# Tuning a nanobody against a Streptomyces PknH-like domain

Start with a glutamate on one strand of the target, a PknH-like extracellular domain-containing protein from Streptomyces. The starting nanobody surrounds it with a tyrosine ring, a hydrogen-bonding serine and the backbone of a glycine. Nearby, the target offers hydrophobic side chains on both strands and helices.

Target sequence: MSGCPALEELSKHSDEVQFATKTSAGFTFGADSELGEELHSDTPSKLSAGLRRLMHAQTSCPTYTMTSGSTPLTVTVHKDSAPRPGPDAYAYTTTLNGPGGTSVLKTAAVRRGNVLVMLVGAPALVDGHIKAAVAKLPAS

Starting nanobody: EVQLVESGGGLVQAGGSLGLSCSASGLIFLGLYMGWYRQAPGKQREFVARISIGGRTKYADTVKGRFTISRDNAKNTVYLQMNSLKPEDTAVYYCSSSVSPDLEYWGQGTLVTVSS

Folding the sequences together gives this model.
Amino acid sequence: MSGCPALEELSKHSDEVQFATKTSAGFTFGADSELGEELHSDTPSKLSAGLRRLMHAQTSCPTYTMTSGSTPLTVTVHKDSAPRPGPDAYAYTTTLNGPGGTSVLKTAAVRRGNVLVMLVGAPALVDGHIKAAVAKLPAS
Amino acid sequence: EVQLVESGGGLVQAGGSLGLSCSASGLIFLGLYMGWYRQAPGKQREFVARISIGGRTKYADTVKGRFTISRDNAKNTVYLQMNSLKPEDTAVYYCSSSVSPDLEYWGQGTLVTVSS
């Protein structure tokens, strides 16, 4: 990726933001809609610090360029309202523009106790599922 | 971000089998789709197979029934089992990861050579 120092920095040090456990699940909706879910566990302080670093990197550059093979893509990032009040809740929308058209992706992430949930997918899917995903997490 | 690491390429005789794998790494996994493309000498890169994070698959007509794509979401790894290989399957095979079928990252590629 080009034109975003924060993402370049995170990429060089990705091993420094690792949590104790990770699980992933995927869900298919309709003919062609997908929703990805990642769950991470660690201490609340490590999850909070890692989430802050990730979201800072992901949202610090409103526009940058990346390459898909030999195809250049323009990436645009818009910070969205957090999916819930309080700390350690983030959302942002990513628009990918290339020769084949435009794709829109939303990411939402919420920590509850020692678990962090991240959803990625079409904005309507993420918005429609984030509260239920958080409600399924153990309170701690 | 996401790094794609391919393995499993090599030389195999026609009629044989070969398994490819590709691991993606990164804290936020953006691989809603993972897949494989290939490029034979003198030809354009072509689609081989794709699998969504939810398990939906798509194959090129030229490989249906012979190739099987699968993924392990916990390991962020995609696999391509290639059976009944033909000399026409000789190509550099590229792992792909994407958030849309139209917008894909690529690995460095792994060479598969099928001899007669």

All structures and binding effects here are computed rather than measured, so they may be mistaken. Each mutant is built on and compared with the baseline, meaning the best design so far. Replacements are always in the binder, and numbering runs sequentially along each chain, with no antibody scheme.

## G54I + E104S

Both original residues hydrogen-bond through their backbones, G54 in CDR2 to target E34 and E104 in CDR3 to target S68. Per the model, the pair probably lowers affinity sharply. No reliable pose emerges, so there are no new contacts to read. Branched isoleucine may not fit where glycine does, though E104S could contribute.

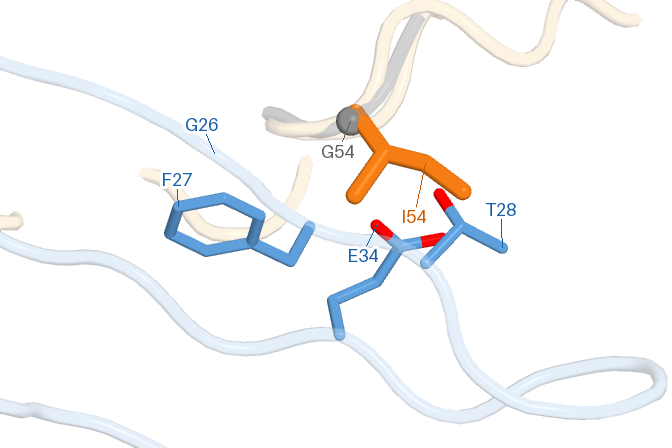
G54I, laid onto the earlier pose, with the old side chain in gray, the new one in orange and target G26, F27, T28 and E34 in blue. Each close-up shows one of several predicted models, with close polar atoms joined by dashes; the discussion ignores those that don't recur across predictions.

## Y33M + S52H + G54T

Binder Y33 in CDR1 rests against target E34 and hydrogen-bonds to the backbone of target D32, while binder S52 and G54 bond to E34. Note that this combination greatly weakens predicted affinity. The model cannot place the nanobody with confidence, plausibly because so much changes around the glutamate at once.

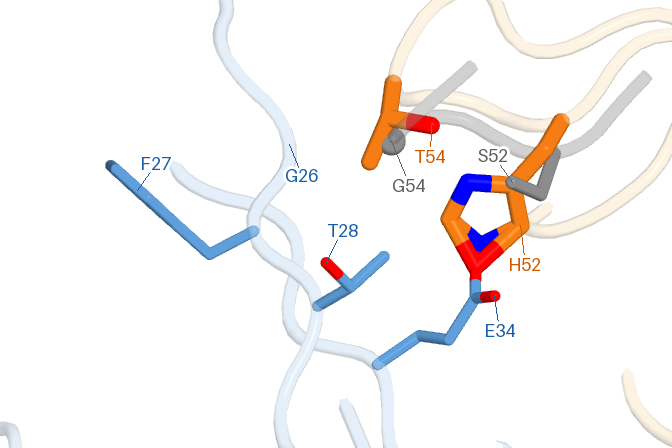
G54T and S52H beside target G26, F27, T28 and E34.

## Y105F

Binder Y105 in CDR3 lies against target M66. The predicted binding outcome, relative to the baseline, is a gain, and Y105F carries forward. The new ring contacts target S68 and L73 as well as M66, although binder V99 loses target L96. Removing the hydroxyl probably lets the ring settle into this largely nonpolar patch without the cost of burying a polar group.

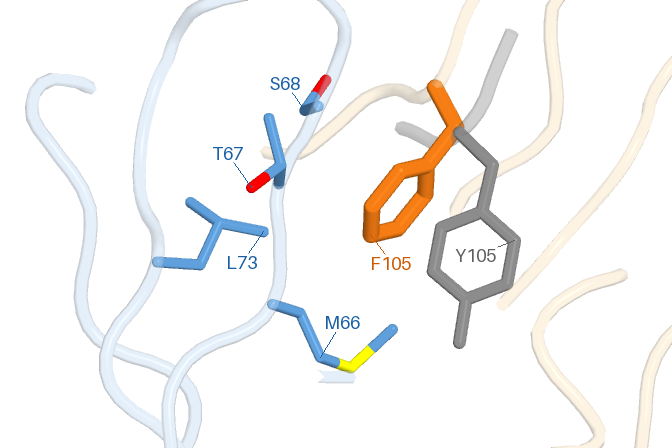
Y105F with target M66, T67, S68 and L73.

## L27Q + S100H + E104Q

Binder L27 in CDR1 sits against target L10, S11 and S14. In CDR3, S100 hydrogen-bonds to target S103, and the E104 backbone to target S68. Per the model, this mutant probably lowers affinity, so the baseline stays. Q27, H100 and Q104 only graze target L54, S103 and S68, respectively. Lost hydrophobic packing and lost hydrogen bonds could both be responsible.

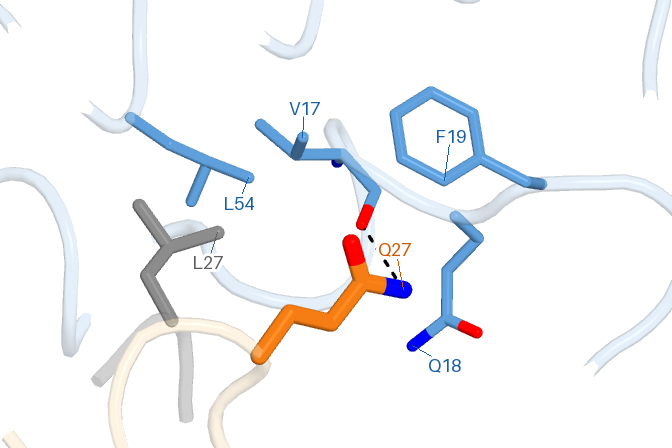
L27Q near target V17, Q18, F19 and L54, with the old binder laid onto the new pose.

## I53F + S100Y

Binder I53 in CDR2 covers target G26, and binder S100 bonds to target S103. Note that predicted affinity is much weaker here. The nanobody shifts, putting F53 against target G36 and E38 and Y100 against target D32, S33 and E34. Some contacts appear elsewhere, but binder Y33 and R56 lose their bonds to the target backbone at D32 and G30. The larger rings may pry the nanobody out of register.

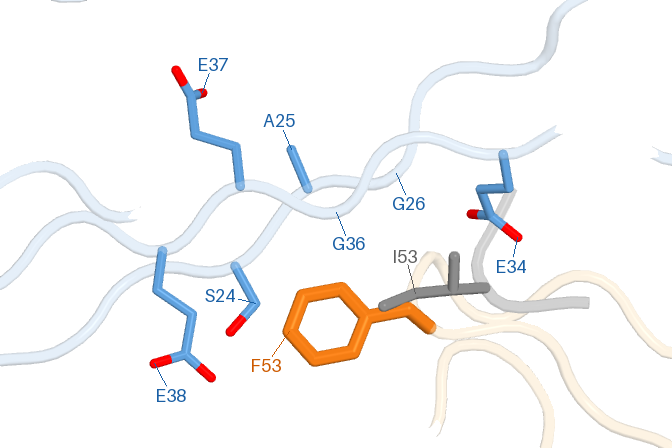
I53F among target residues including G26, E34, G36 and E38.

## L30Y

Binder L30 in CDR1 only brushes target M66. Against the baseline, the computed binding outcome is a wash, and the replacement is not kept. Y30 finds no lasting target contact, which suggests that the ring has little to offer in this setting.

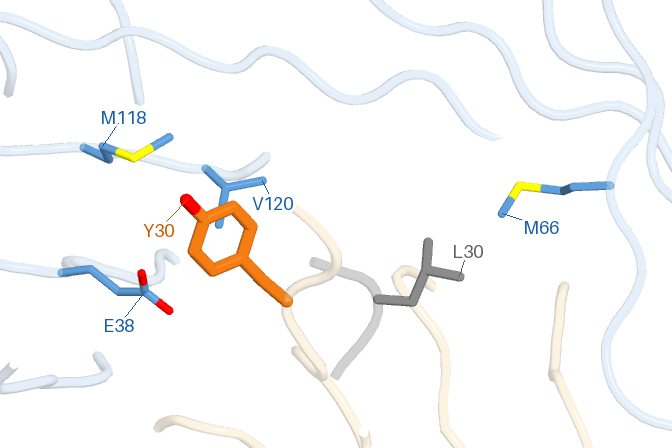
L30Y with target E38, M66, M118 and V120.

## I28L + L32W + G54S

In CDR1, I28 contacts target M1, and L32 skims target G36, L105, V120 and G121. Binder G54 has its backbone bond to target E34. Per the model, these replacements probably cut affinity severely. No dependable pose results. Tryptophan may be too large so near the sheet, or serine may disturb CDR2, but the effects cannot be separated.

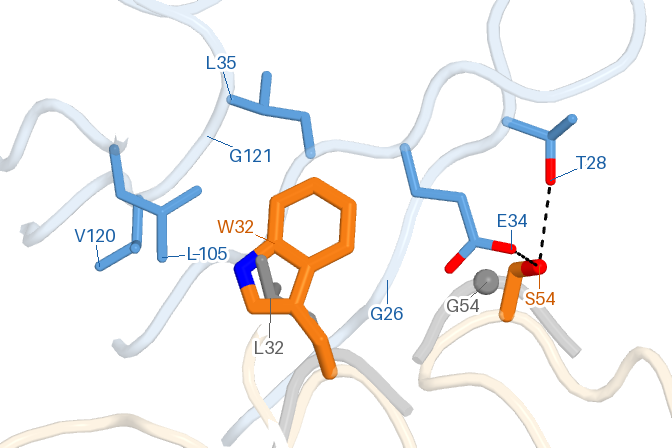
L32W and G54S with target G26, T28, E34, L35, L105, V120 and G121.

## L27Y + S98G + V99P

Binder L27 contacts target L10, S11 and S14. In CDR3, S98 has no consistent target partner and V99 leans on target L105. Note that this set improves predicted affinity, and it becomes the baseline.

Y27 spreads across target L10, S14, V17 and L54 and hydrogen-bonds to the S14 backbone. P99 meets target S103 and L105. Binder I28 picks up target Y64, while binder S100 loses its bond to target S103. Broader aromatic packing is one possible explanation, and glycine followed by proline may also reshape CDR3 favorably.

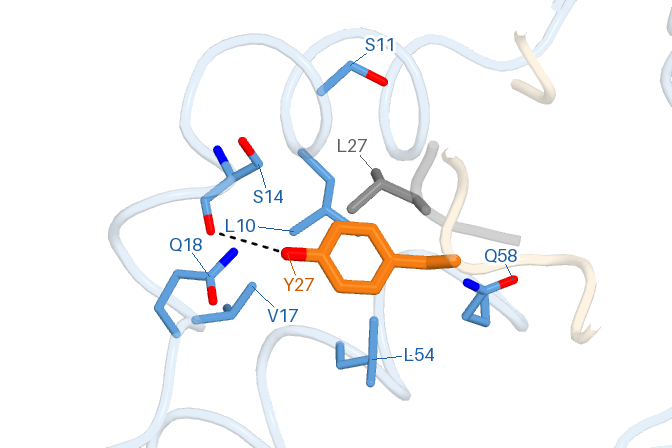
L27Y with target L10, S11, S14, V17, Q18, L54 and Q58.

## G54A + D102V + F105Y

Binder G54 bonds to target E34, D102 in CDR3 grazes target G100 and G101, and binder F105 covers target M66, S68, L73 and L96. The predicted binding outcome versus the baseline is a large loss.

A54 presses on target G26 and F27 without the E34 bond, V102 contacts target G100, and Y105 retains only target M66. Restoring tyrosine undoes an earlier gain and likely explains part of the drop. Even a methyl group at binder position 54 may be too much as well.

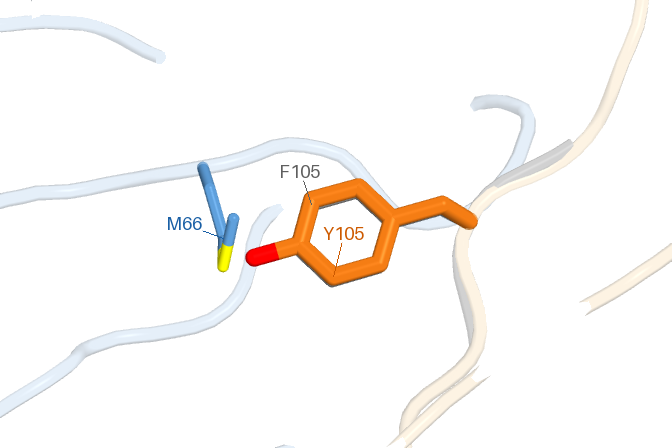
F105Y beside target M66, with the old binder laid onto the new pose.

## F29E + L30Y

Neither of these CDR1 residues holds a stable contact with the target in the baseline. Per the model, replacing them together probably boosts affinity, and both replacements carry forward.

E29 hydrogen-bonds to target Y92 and T107 while lying against target L105 and V120. Y30 rests on target M66 and L96, and binder I28 moves from target Y64 and M66 to G36, E37 and E38. Glutamate plausibly suits this spot because its carboxylate can reach the hydroxyls while its methylenes meet nonpolar neighbors. L30Y alone makes little difference on the earlier baseline, so its new contacts may depend on E29 or on the replacements adopted in between.

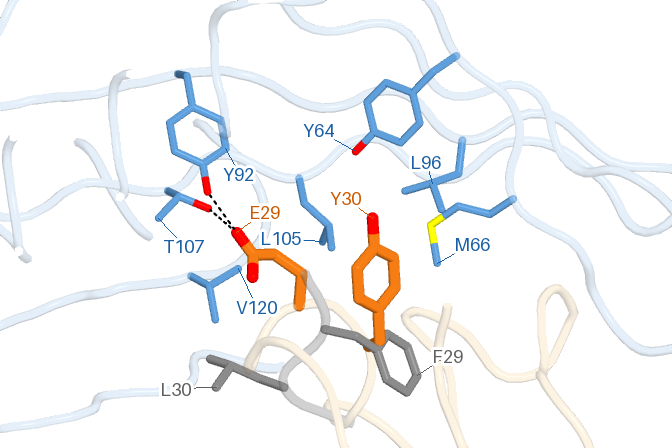
F29E and L30Y with target Y64, M66, Y92, L96, L105, T107 and V120, the old binder laid onto the new pose.

## G55A

Binder G55 in CDR2 makes glancing contact with target T28. Note that G55A leaves predicted affinity about as is, so the baseline stands. A55 also just brushes T28, and binder E1 stops packing against target M1. This position seems to have room for a methyl group but little for it to touch.

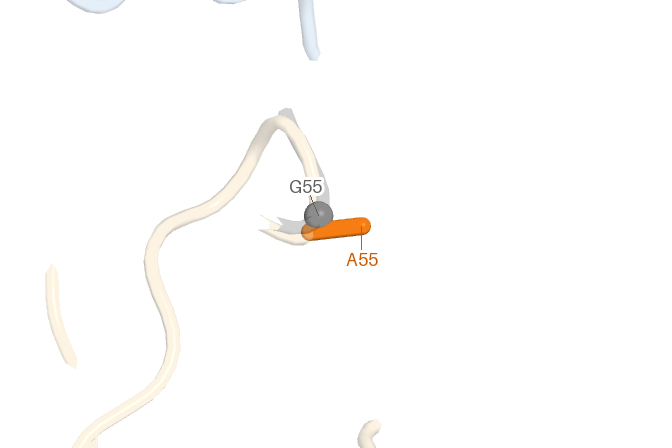
G55A, with no target residue close enough to be drawn.

## G54E + L103F

Binder G54 bonds to target E34, and L103 in CDR3 nestles against target L96, G101, T102 and S103. Compared with the baseline, the modelled binding outcome is a heavy loss.

E54 contacts target G26 and F27 and bonds to T28, but it trades the backbone bond to target E34 for a negative charge close to that carboxylate. F103 keeps the leucine's partners and adds target L73, while binder L32, R56 and F105 lose some packing. Repulsion and crowding at position 54 look the likelier culprits, though F103 is not tested alone.

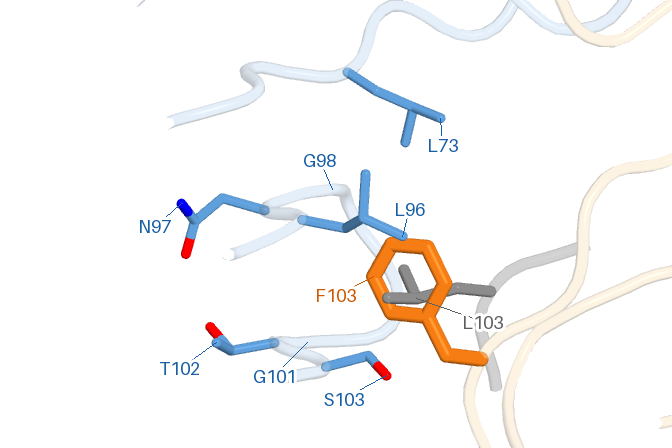
L103F with target L73, L96, N97, G98, G101, T102 and S103.

## E29L + Y33K + G54N

Binder E29 bonds to target Y92 and T107, binder Y33 engages target D32 and E34, and binder G54 bonds to E34. Per the model, this mutant probably lowers affinity drastically. It yields no trustworthy pose. Leucine cannot make the glutamate's side-chain hydrogen bonds, and the other replacements may simultaneously disrupt the fit around target E34.

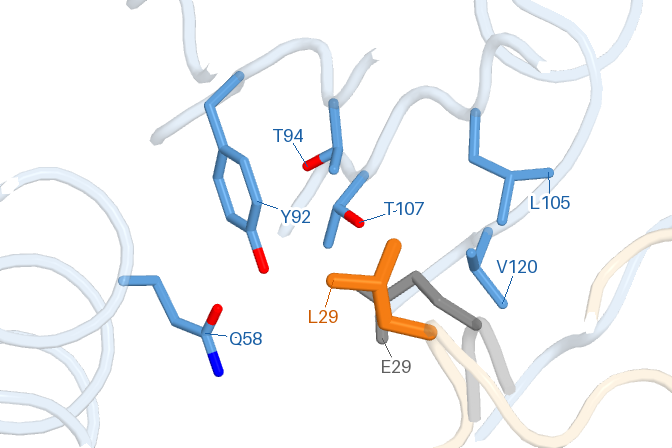
E29L with target Q58, Y92, T94, L105, T107 and V120.

## Y30E

Binder Y30 lies on target M66 and L96. Note that Y30E weakens predicted affinity, so tyrosine stays. E30 scarcely reaches target M66, binder E29 loses its bond to target T107, and binder Y27 loses target Q58. A carboxylate is probably a poor match for this greasy patch, and the ring may also help position the rest of CDR1.

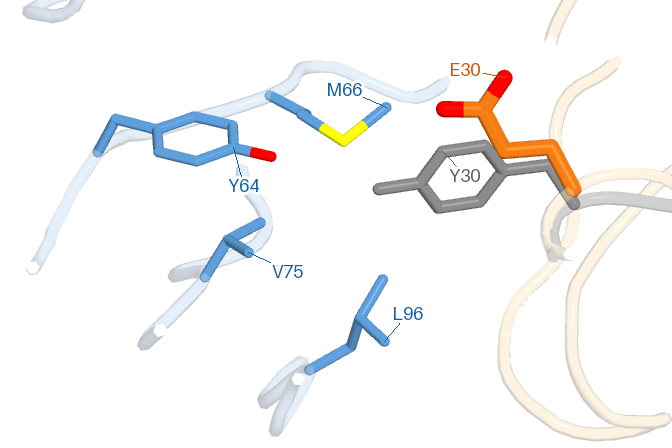
Y30E with target Y64, M66, V75 and L96.

## Y27F + S52N + D102S

In this baseline, binder Y27 contacts target L54 and Q58, binder S52 bonds to target E34, and binder D102 skims target G100. The predicted binding outcome, measured against that design, is a large loss.

F27 meets target L7, L10 and Q58, N52 bonds to target T28 and E34, and S102 bonds to the backbone of target G100. Those contacts do not explain the drop. However, binder G54 loses its bond to target E34, so the longer asparagine may be displacing CDR2.

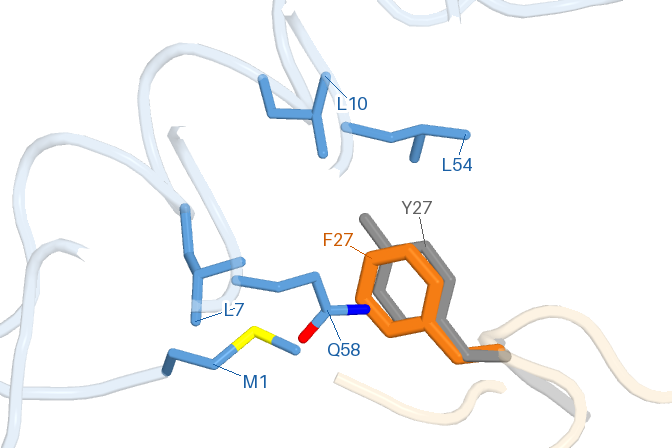
Y27F with target M1, L7, L10, L54 and Q58.

## Putting the interface together

The best design overall carries L27Y + F29E + L30Y + S98G + V99P + Y105F and is predicted to bind far better than the starting nanobody.

Its sequence: EVQLVESGGGLVQAGGSLGLSCSASGYIEYGLYMGWYRQAPGKQREFVARISIGGRTKYADTVKGRFTISRDNAKNTVYLQMNSLKPEDTAVYYCSSGPSPDLEFWGQGTLVTVSS

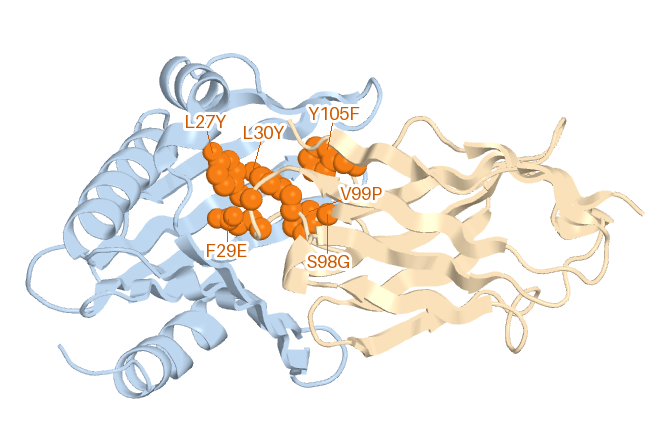
The whole final complex, with the target in pale blue, the binder in pale orange and side chains that differ from the start as orange spheres.

Around target E34, the predictions favor keeping the binder's aromatic Y33, small polar S52 and glycine at 54, flanked by I53 over the target's strand glycines and R56 bonded to its loop backbone. Every mutant that replaces G54 fares far worse, although each also carries other replacements.

Across the target's sheet, they favor a hydrogen-bond acceptor at binder position 29, facing target Y92 and T107, and rings at binder positions 30 and 105 around target M66, with phenylalanine preferred over tyrosine at 105. Binder I28, P99 and L103 add nonpolar packing, Y27 covers helical target L54 and Q58, and the E104 backbone holds target S68. Y27, G98 and P99 are supported only as a group.

The predictions argue against extra bulk at binder positions 52 to 54, and against negative charge beside target E34 or on the target's M66 and L96 patch. They favor adding contacts through CDR1 and CDR3 while leaving the hydrogen bonds around that glutamate intact.